User: How can a helix grip a site made of strands and loops, where greasy side chains lie among charges and backbone groups that would otherwise bond to water? The target is sporulation protein YabP from Eubacteriales, and the binder is a helical miniprotein.

Target sequence: MEDKVNSNTHHRLVINDRERVSITGVTDVISFDTDAVIIETEMGTLTIKGMDLHVNRLNLDKEELDLDGQIDSLEYSDGARYGSKGSWMSKLFG

Starting binder: SEFEEVYEENADEALSKMKGKKKEEARKIADKRMEILRNELYAIYEEYLEAEPSEESEKELERRVNYNLSPALIELQKMIKKLKN

The predicted pose of the binder on its target:
């Protein structure tokens, strides 16, 4: 794990009426579509699904995202610390 | 229009903390992306003006604009972030 300190921003998620999500600690927007947005946060990868999703405001320097639309679900997924290519398997055999 | 103002406000905020050559370079990037967005919005708006006014046509305009505006905001921020690194 690299100790990259842009972590003066806590990850917060505020959902208003299932129509607006205000998110801090956003480090990247991986994918955007009107029914699914995938973002990278300080606490993992967050997938937001819904309808008519759109970005109202984004500032990656401040790590802030405001997303509007109809929110159906929000799900976190962690990237494996050892990677998806089985790096620990390589250590065992190589 | 109001949607162009959203883009400009986001761009101004992103550039407000930048200085020197990086700011000049970032402004060129932001202006170039805005030109692309403006062309997309003009076409959408022309089609909207040709349709009969209705609640449905207003909602369709908003959807089409938001569909084009969102990637513009995302791309702007990603390009500026690369420039800062």
């Amino acid at each position: 794990m690299e100790d990259k300190v842009n972590s003066n921003t806590h990850h917060r998620l505020v959902i208003n009426d299932r129509e607006r999500v205000s998110i801090t600690g956003v480090t990247d927007v991986i994918s955007f579509d009107t029914d699914a947005v995938i973002i990278e946060t300080e606490m993992g990868t967050l997938t937001i699904k819904g309808m008519d999703l759109h970005v109202n405001r984004l500032n990656l320097d401040k790590e802030e995202l405001d997303l509007d639309g109809q929110i159906d679900s929000l799900e976190y997924s962690d990237g494996a610390r050892y990677g998806s290519k089985g790096s620990w398997m390589s250590k065992l055999f190589g | 229009s109001e949607f162009e103002e959203v883009y400009e406000e986001n761009a101004d905020e992103a550039l407000s903390k930048m200085k020197g050559k990086k700011k000049e370079e970032a402004r060129k990037i932001a202006d170039k992306r805005m030109e692309i967005l403006r062309n997309e919005l003009y076409a959408i708006y022309e089609e909207y003006l040709e349709a009969e006014p209705s609640e449905e046509s207003e909602k369709e305009l908003e959807r089409r604009v938001n569909y084009n505006l969102s990637p513009a905001l995302i791309e702007l921020q990603k390009m500026i972030k690369k420039l800062k690194n």

Model: It has to cover nonpolar surface while giving partners to the polar groups it buries. The starting design lays helix 3 along the site, with helix 1 alongside. Every structure and every effect on binding described here is computed, not measured.

User: What does p.Leu73Ala do? The binder's Leu73, in helix 3, rests against the target's Val55.

Model: The modelled interaction gets much weaker, and the binder has no reliable placement. Alanine is probably too short to cover Val55.

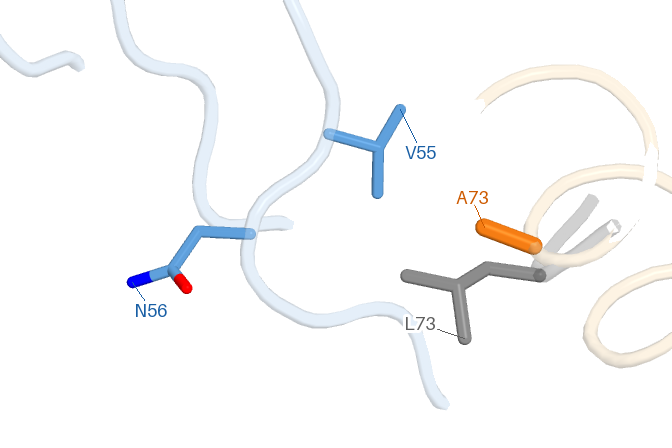
The p.Leu73Ala variant laid onto the earlier pose near Val55 and Asn56, with the old side chain gray, the new one orange and target residues blue. Only one of the repeated predictions is pictured each time, with dashes for its possible hydrogen bonds; the text goes by what most predictions agree on, which may be fewer bonds.

User: And p.Val6Ser with p.Gln77Glu? Val6 in helix 1 grazes the target's Asn56. Gln77 in helix 3 lies against the target's Leu58, Asn59 and Leu60, hydrogen bonding to both leucines' backbones.

Model: Together they weaken the modelled interaction greatly. Ser6 has no lasting contact, and Glu77 keeps the packing but loses the Leu58 bond. Burying a charge beside leucines may be costly, though neither change is tested alone.

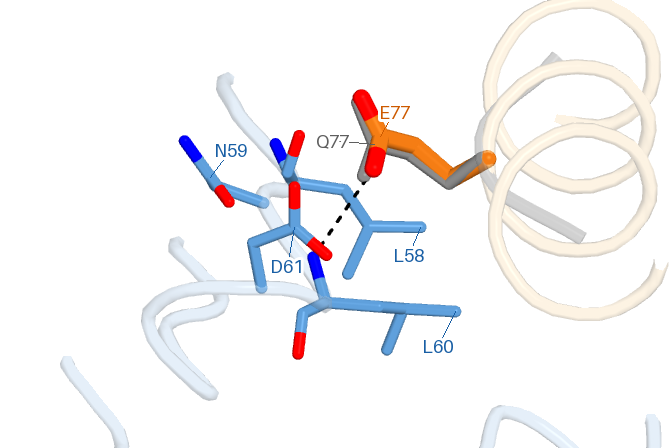
The p.Gln77Glu change beside the target's Leu58, Asn59, Leu60 and Asp61.

User: What about p.Asn66Ser with p.Leu73Arg? Asn66 in helix 3 touches and hydrogen bonds to the target's His54, while Leu73 covers its Val55.

Model: The modelled interaction is far weaker, with no dependable docking. Arginine brings charge to a nonpolar contact and serine may fall short of His54, so either could be responsible.

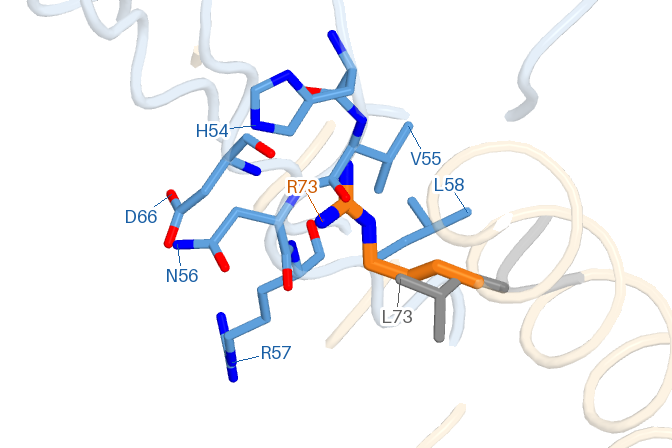
The p.Leu73Arg change, laid onto the earlier pose, near the target's His54 through Leu58.

User: Asn10 in helix 1 hydrogen bonds to the backbone of the target's Leu58. How does p.Asn10Met fare?

Model: It makes the modelled interaction much weaker and leaves the binder's position uncertain. Methionine cannot replace the amide's hydrogen bond, which plausibly anchors helix 1.

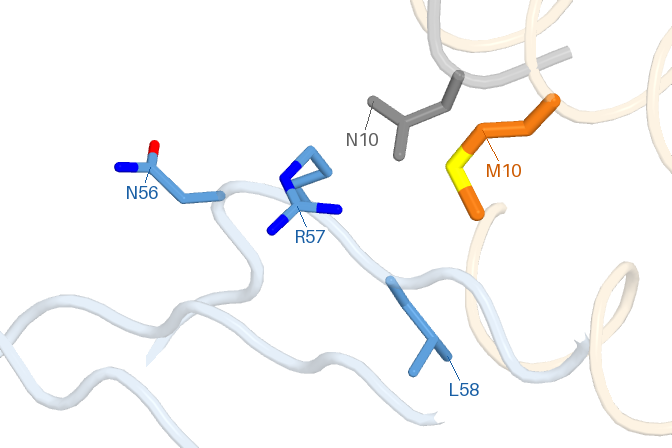
The p.Asn10Met change near the target's Asn56, Arg57 and Leu58.

User: Ser70 in helix 3 nestles against the target's Phe32 and Val55 and bonds to the Val55 backbone. What follows from p.Ser70Asn?

Model: A large weakening of the modelled interaction, with no trustworthy arrangement of the chains. Asparagine can hydrogen bond too, but is probably too bulky where the helix comes this close.

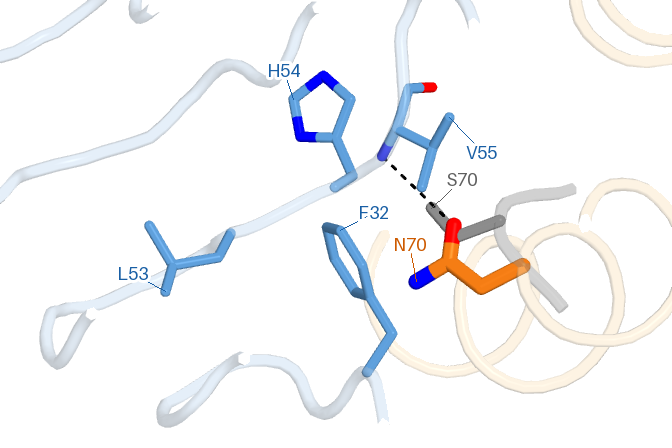
The p.Ser70Asn change among the target's Phe32, Leu53, His54 and Val55.

User: And p.Lys78Arg? Lys78 in helix 3 forms a salt bridge with the target's Asp28 and a hydrogen bond to its Val29 backbone.

Model: The modelled interaction stays about the same, so the reference, the best design so far, is still the starting one. Arg78 makes both contacts, suggesting that either long, positive side chain serves.

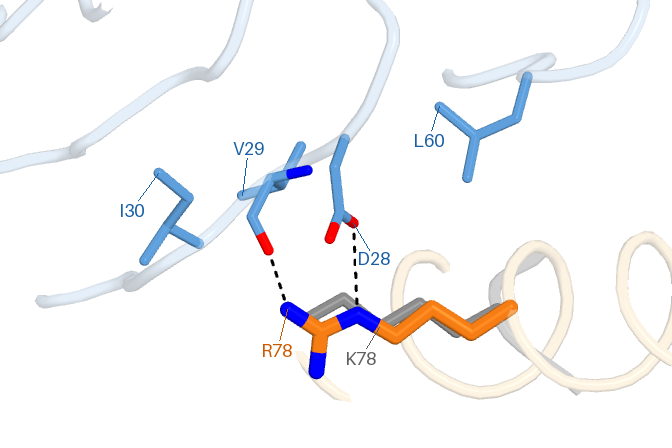
The p.Lys78Arg change near the target's Asp28, Val29, Ile30 and Leu60.

User: How about p.Ser70Leu, again replacing the serine that meets the target's Phe32 and Val55?

Model: The modelled interaction becomes much weaker, and no convincing complex emerges. Leucine matches those greasy neighbours but adds bulk and lacks the hydroxyl. With both polar and nonpolar replacements faring badly, limited room is the likely common cause.

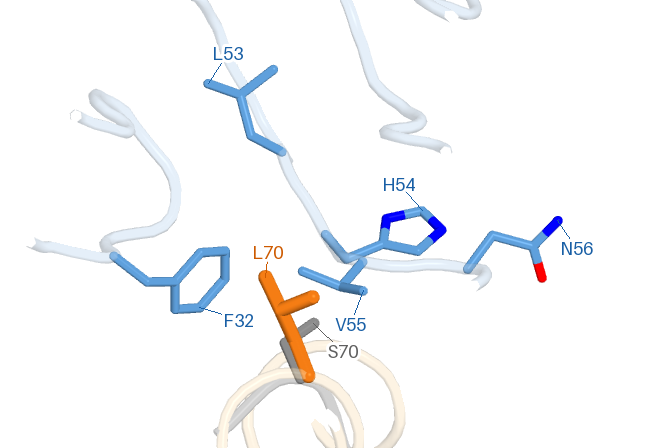
The p.Ser70Leu variant laid onto the earlier pose, near the target's Phe32, His54 and Val55.

User: Consider p.Lys17Glu with p.Lys78Leu. Lys17, in a binder loop, has no regular target contact, while Lys78 engages the target's Asp28 and Val29.

Model: This pair weakens the modelled interaction. Glu17 sits near the target's like-charged Asp61, and Leu78 only brushes Asp28 and Leu60. The binder's Asn10 gains contact with the target's Arg57, while its Pro71 leaves the target's Phe32. Repulsion and the lost salt bridge could each contribute.

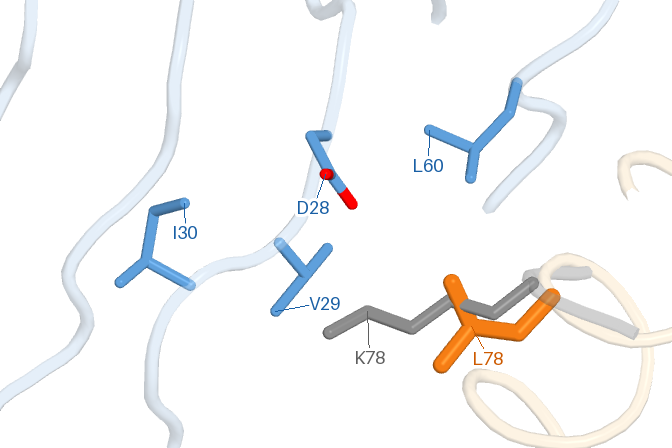
The p.Lys78Leu change near the target's Asp28, Val29, Ile30 and Leu60.

User: What does p.Leu73Ile do to the position covering the target's Val55?

Model: The modelled interaction gets stronger, and this variant becomes the reference. Ile73 also rests on Val55, so the contacts alone do not explain the gain. Branching nearer the backbone may give a closer fit with the same nonpolar bulk.

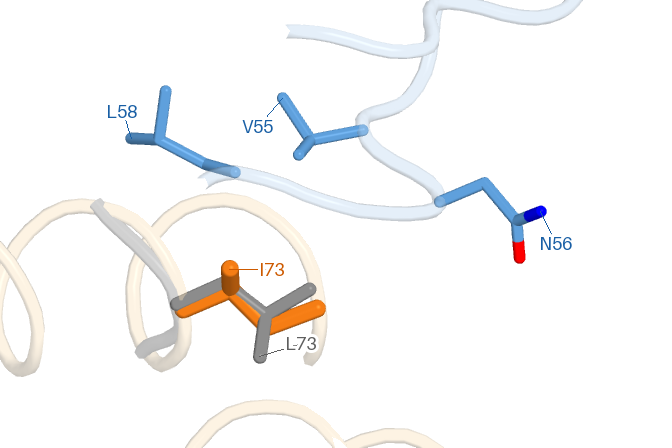
The p.Leu73Ile change beside the target's Val55, Asn56 and Leu58.

User: In this reference, Glu13 in helix 1 forms salt bridges with the target's Arg57 and Lys62, touches and hydrogen bonds to Asn59, and lies near the like-charged Glu64. What about p.Glu13Gly?

Model: The modelled interaction is essentially unchanged, and the reference stays. Gly13 merely skims Asn59. Those salt bridges may be worth little once competition from water and repulsion from Glu64 are included.

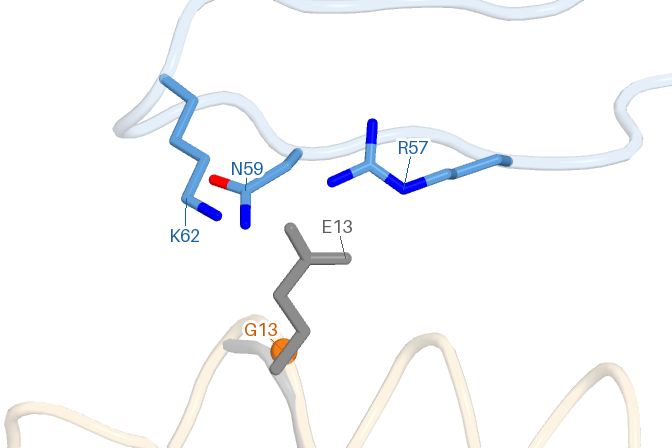
The p.Glu13Gly change near the target's Arg57, Asn59 and Lys62.

User: And p.Glu13His, replacing the same partner of the target's Arg57, Asn59 and Lys62?

Model: Here the modelled interaction gets weaker. His13 hardly reaches Asn59, and the binder's Arg63 loses its salt bridge to the target's Asp52. Since glycine is tolerated, losing the charge seems insufficient as a reason; the ring may sit awkwardly.

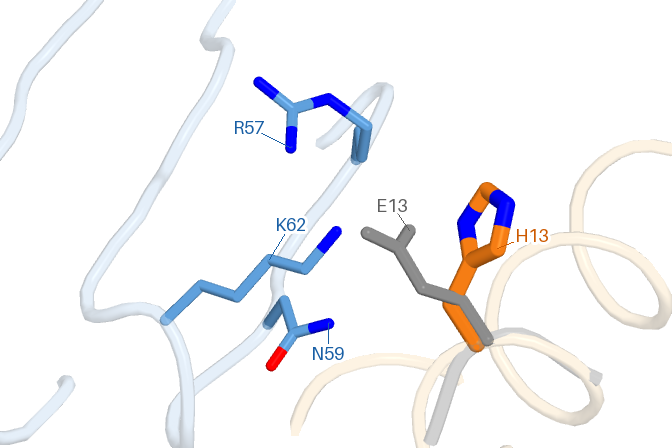
The p.Glu13His change near the target's Arg57, Asn59 and Lys62.

User: Ile74 in helix 3 fits among the target's Val29, Phe32, Val55 and Leu58. What happens with p.Ile74Lys?

Model: The modelled interaction weakens sharply, and the binder finds no credible seat. Lysine would presumably bury a charge in this hydrophobic cluster with nothing to compensate for it.

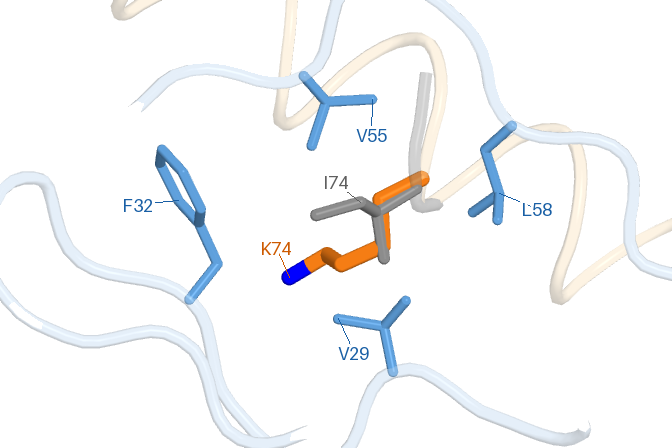
The p.Ile74Lys variant laid onto the earlier pose, among the target's Val29, Phe32, Val55 and Leu58.

User: What of p.Asn66Ile with p.Ile73Val? Asn66 bonds to the target's His54, and Ile73 lies on its Val55.

Model: The result is a much weaker modelled interaction. Ile66 touches His54 without the hydrogen bond, and Val73 meets Val55 and Leu58. The binder's Lys78 gains packing with Val29, but its Arg63 and Pro71 lose the Asp52 salt bridge and Phe32 contact. The helix may have shifted, through either change or both.

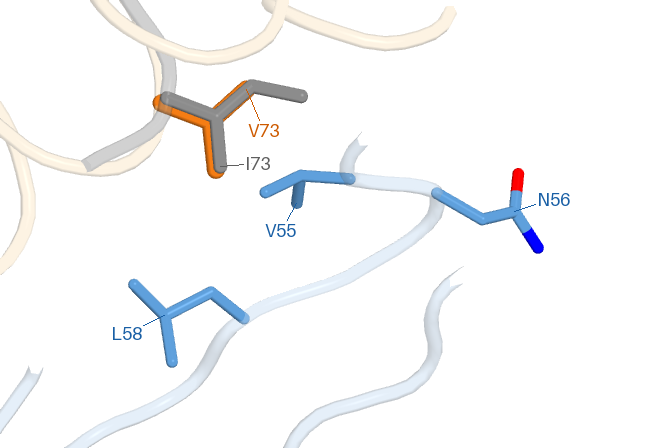
The p.Ile73Val change beside the target's Val55, Asn56 and Leu58.

User: How does p.Gln77Leu fare, given that Gln77 spans the target's Leu58 to Leu60 and bonds to their backbone?

Model: The modelled interaction turns far weaker. Leu77 touches only Leu58, while the binder's Pro71 and Ile73 come away from the target's Phe32 and Val55. Beyond removing hydrogen bonds, leucine's shape may push the helix out of place.

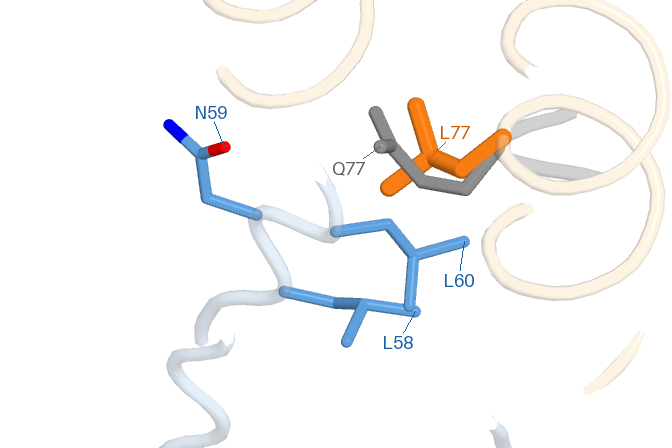
The p.Gln77Leu change beside the target's Leu58, Asn59 and Leu60.

User: Lys84, at the end of helix 3, lies against the target's Asp61 in a salt bridge. What about p.Lys84Tyr?

Model: That weakens the modelled interaction. Tyr84 makes no persistent target contact, so the charge pair seems useful even at this edge.

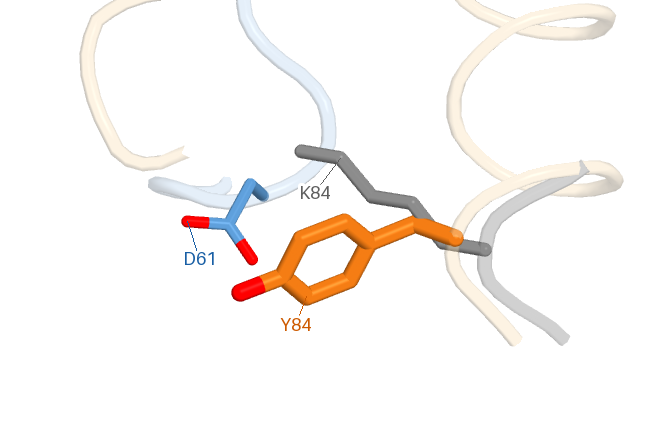
The p.Lys84Tyr change near the target's Asp61.

User: And p.Asn66His, where the asparagine touches and hydrogen bonds to the target's His54?

Model: The modelled interaction holds roughly level, leaving the reference in place. His66 lies against His54 without the hydrogen bond, which therefore looks dispensable. The binder's Lys84 also loses its packing against the target's Asp61.

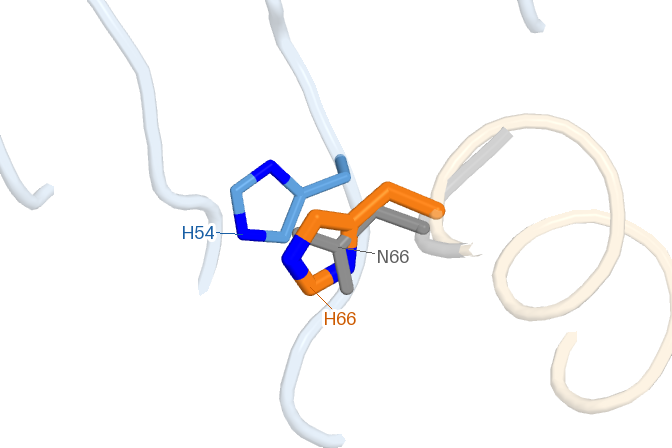
The p.Asn66His change beside the target's His54.

User: What does p.Gln77Ile do in place of the glutamine bonded to the target's Leu58 and Leu60?

Model: There is little difference in the modelled interaction, and the change is not kept. Ile77 contacts both leucines, although the binder's Ile73 leaves the target's Val55. Glutamine's hydrogen bonds are evidently replaceable, so shape probably separates isoleucine from leucine here.

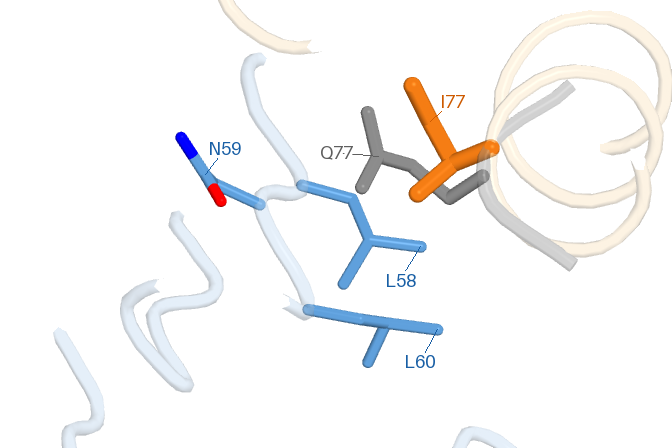
The p.Gln77Ile change beside the target's Leu58, Asn59 and Leu60.

User: Tyr67 in helix 3 leans on the target's Thr34. How does p.Tyr67Ser turn out?

Model: The modelled interaction gets much weaker. Ser67 scarcely meets Thr34, and the binder's Pro71 loses the target's Phe32. The broad ring likely steadies this part of the helix on the target.

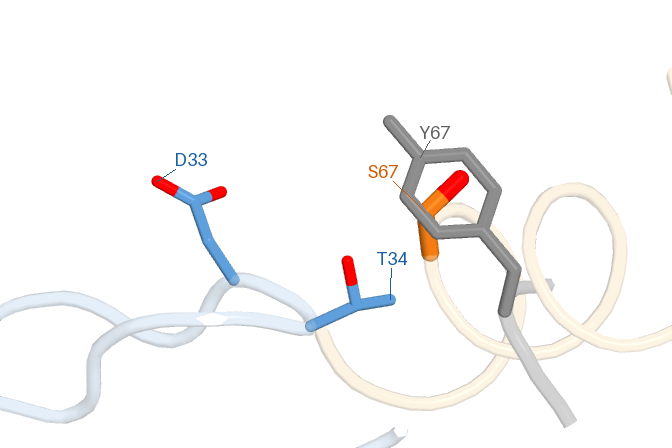
The p.Tyr67Ser change near the target's Asp33 and Thr34.

User: What about p.Tyr42Glu with p.Gln77Ala? Tyr42 in helix 2 has no consistent target contact, and Gln77 runs along the target's Leu58, Asn59 and Leu60.

Model: The modelled interaction gets stronger, and both changes enter the reference. Glu42 also stays clear of the target. Ala77 touches Leu58 and Leu60, while the binder's Glu13 loses its hydrogen bond to the target's Asn59. Small, helix-favouring alanine may let the helix settle closer, but Glu42 could act indirectly, so neither earns the credit alone.

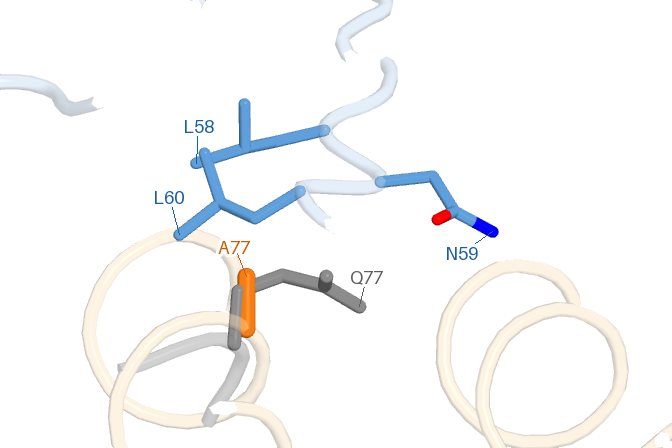
The p.Gln77Ala change beside the target's Leu58, Asn59 and Leu60.

User: Which design comes out best overall?

Model: The one carrying p.Tyr42Glu, p.Leu73Ile and p.Gln77Ala. Its modelled interaction is much stronger than the starting design's, and its interface is predicted with confidence.

Final binder: SEFEEVYEENADEALSKMKGKKKEEARKIADKRMEILRNELEAIYEEYLEAEPSEESEKELERRVNYNLSPAIIELAKMIKKLKN

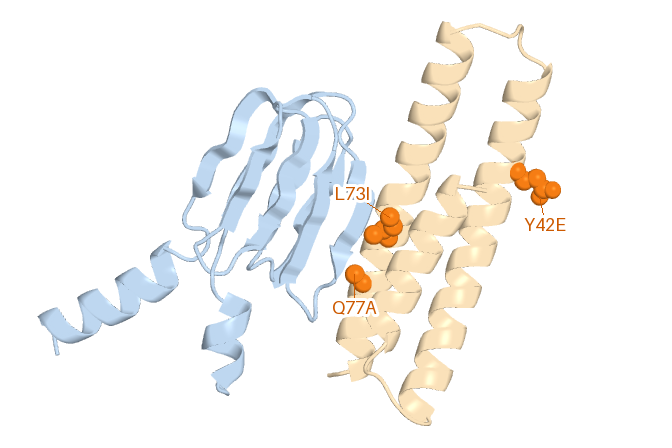
The final complex, with the target pale blue, the binder pale orange and side chains that differ from the start as orange spheres.

User: So what does this target want from a binder?

Model: The predictions favor a closely fitted helix over the target's Val29, Phe32, Val55 and Leu58. On the binder, that means hydrophobic isoleucines at 73 and 74, a small serine at 70 bonding to the target's backbone, and a broad side chain such as tyrosine at 67. Position 77 accepts glutamine or isoleucine, and is alanine in the best design, alongside Glu42.

Around that core, they favor Asn10 for backbone hydrogen bonding, lysine or arginine at 78 facing the target's Asp28, and lysine at 84 facing its Asp61. The binder's Arg63, Pro71 and Lys81 also make contact but are never varied. Position 66 takes asparagine or histidine, and 13 tolerates glycine, though histidine there weakens predicted binding.

The predictions argue against charge in the hydrophobic centre, extra bulk at 70, cutting 67 or 73 down to a small residue, and leucine at 77. Even among similarly greasy side chains, this site appears to select by shape.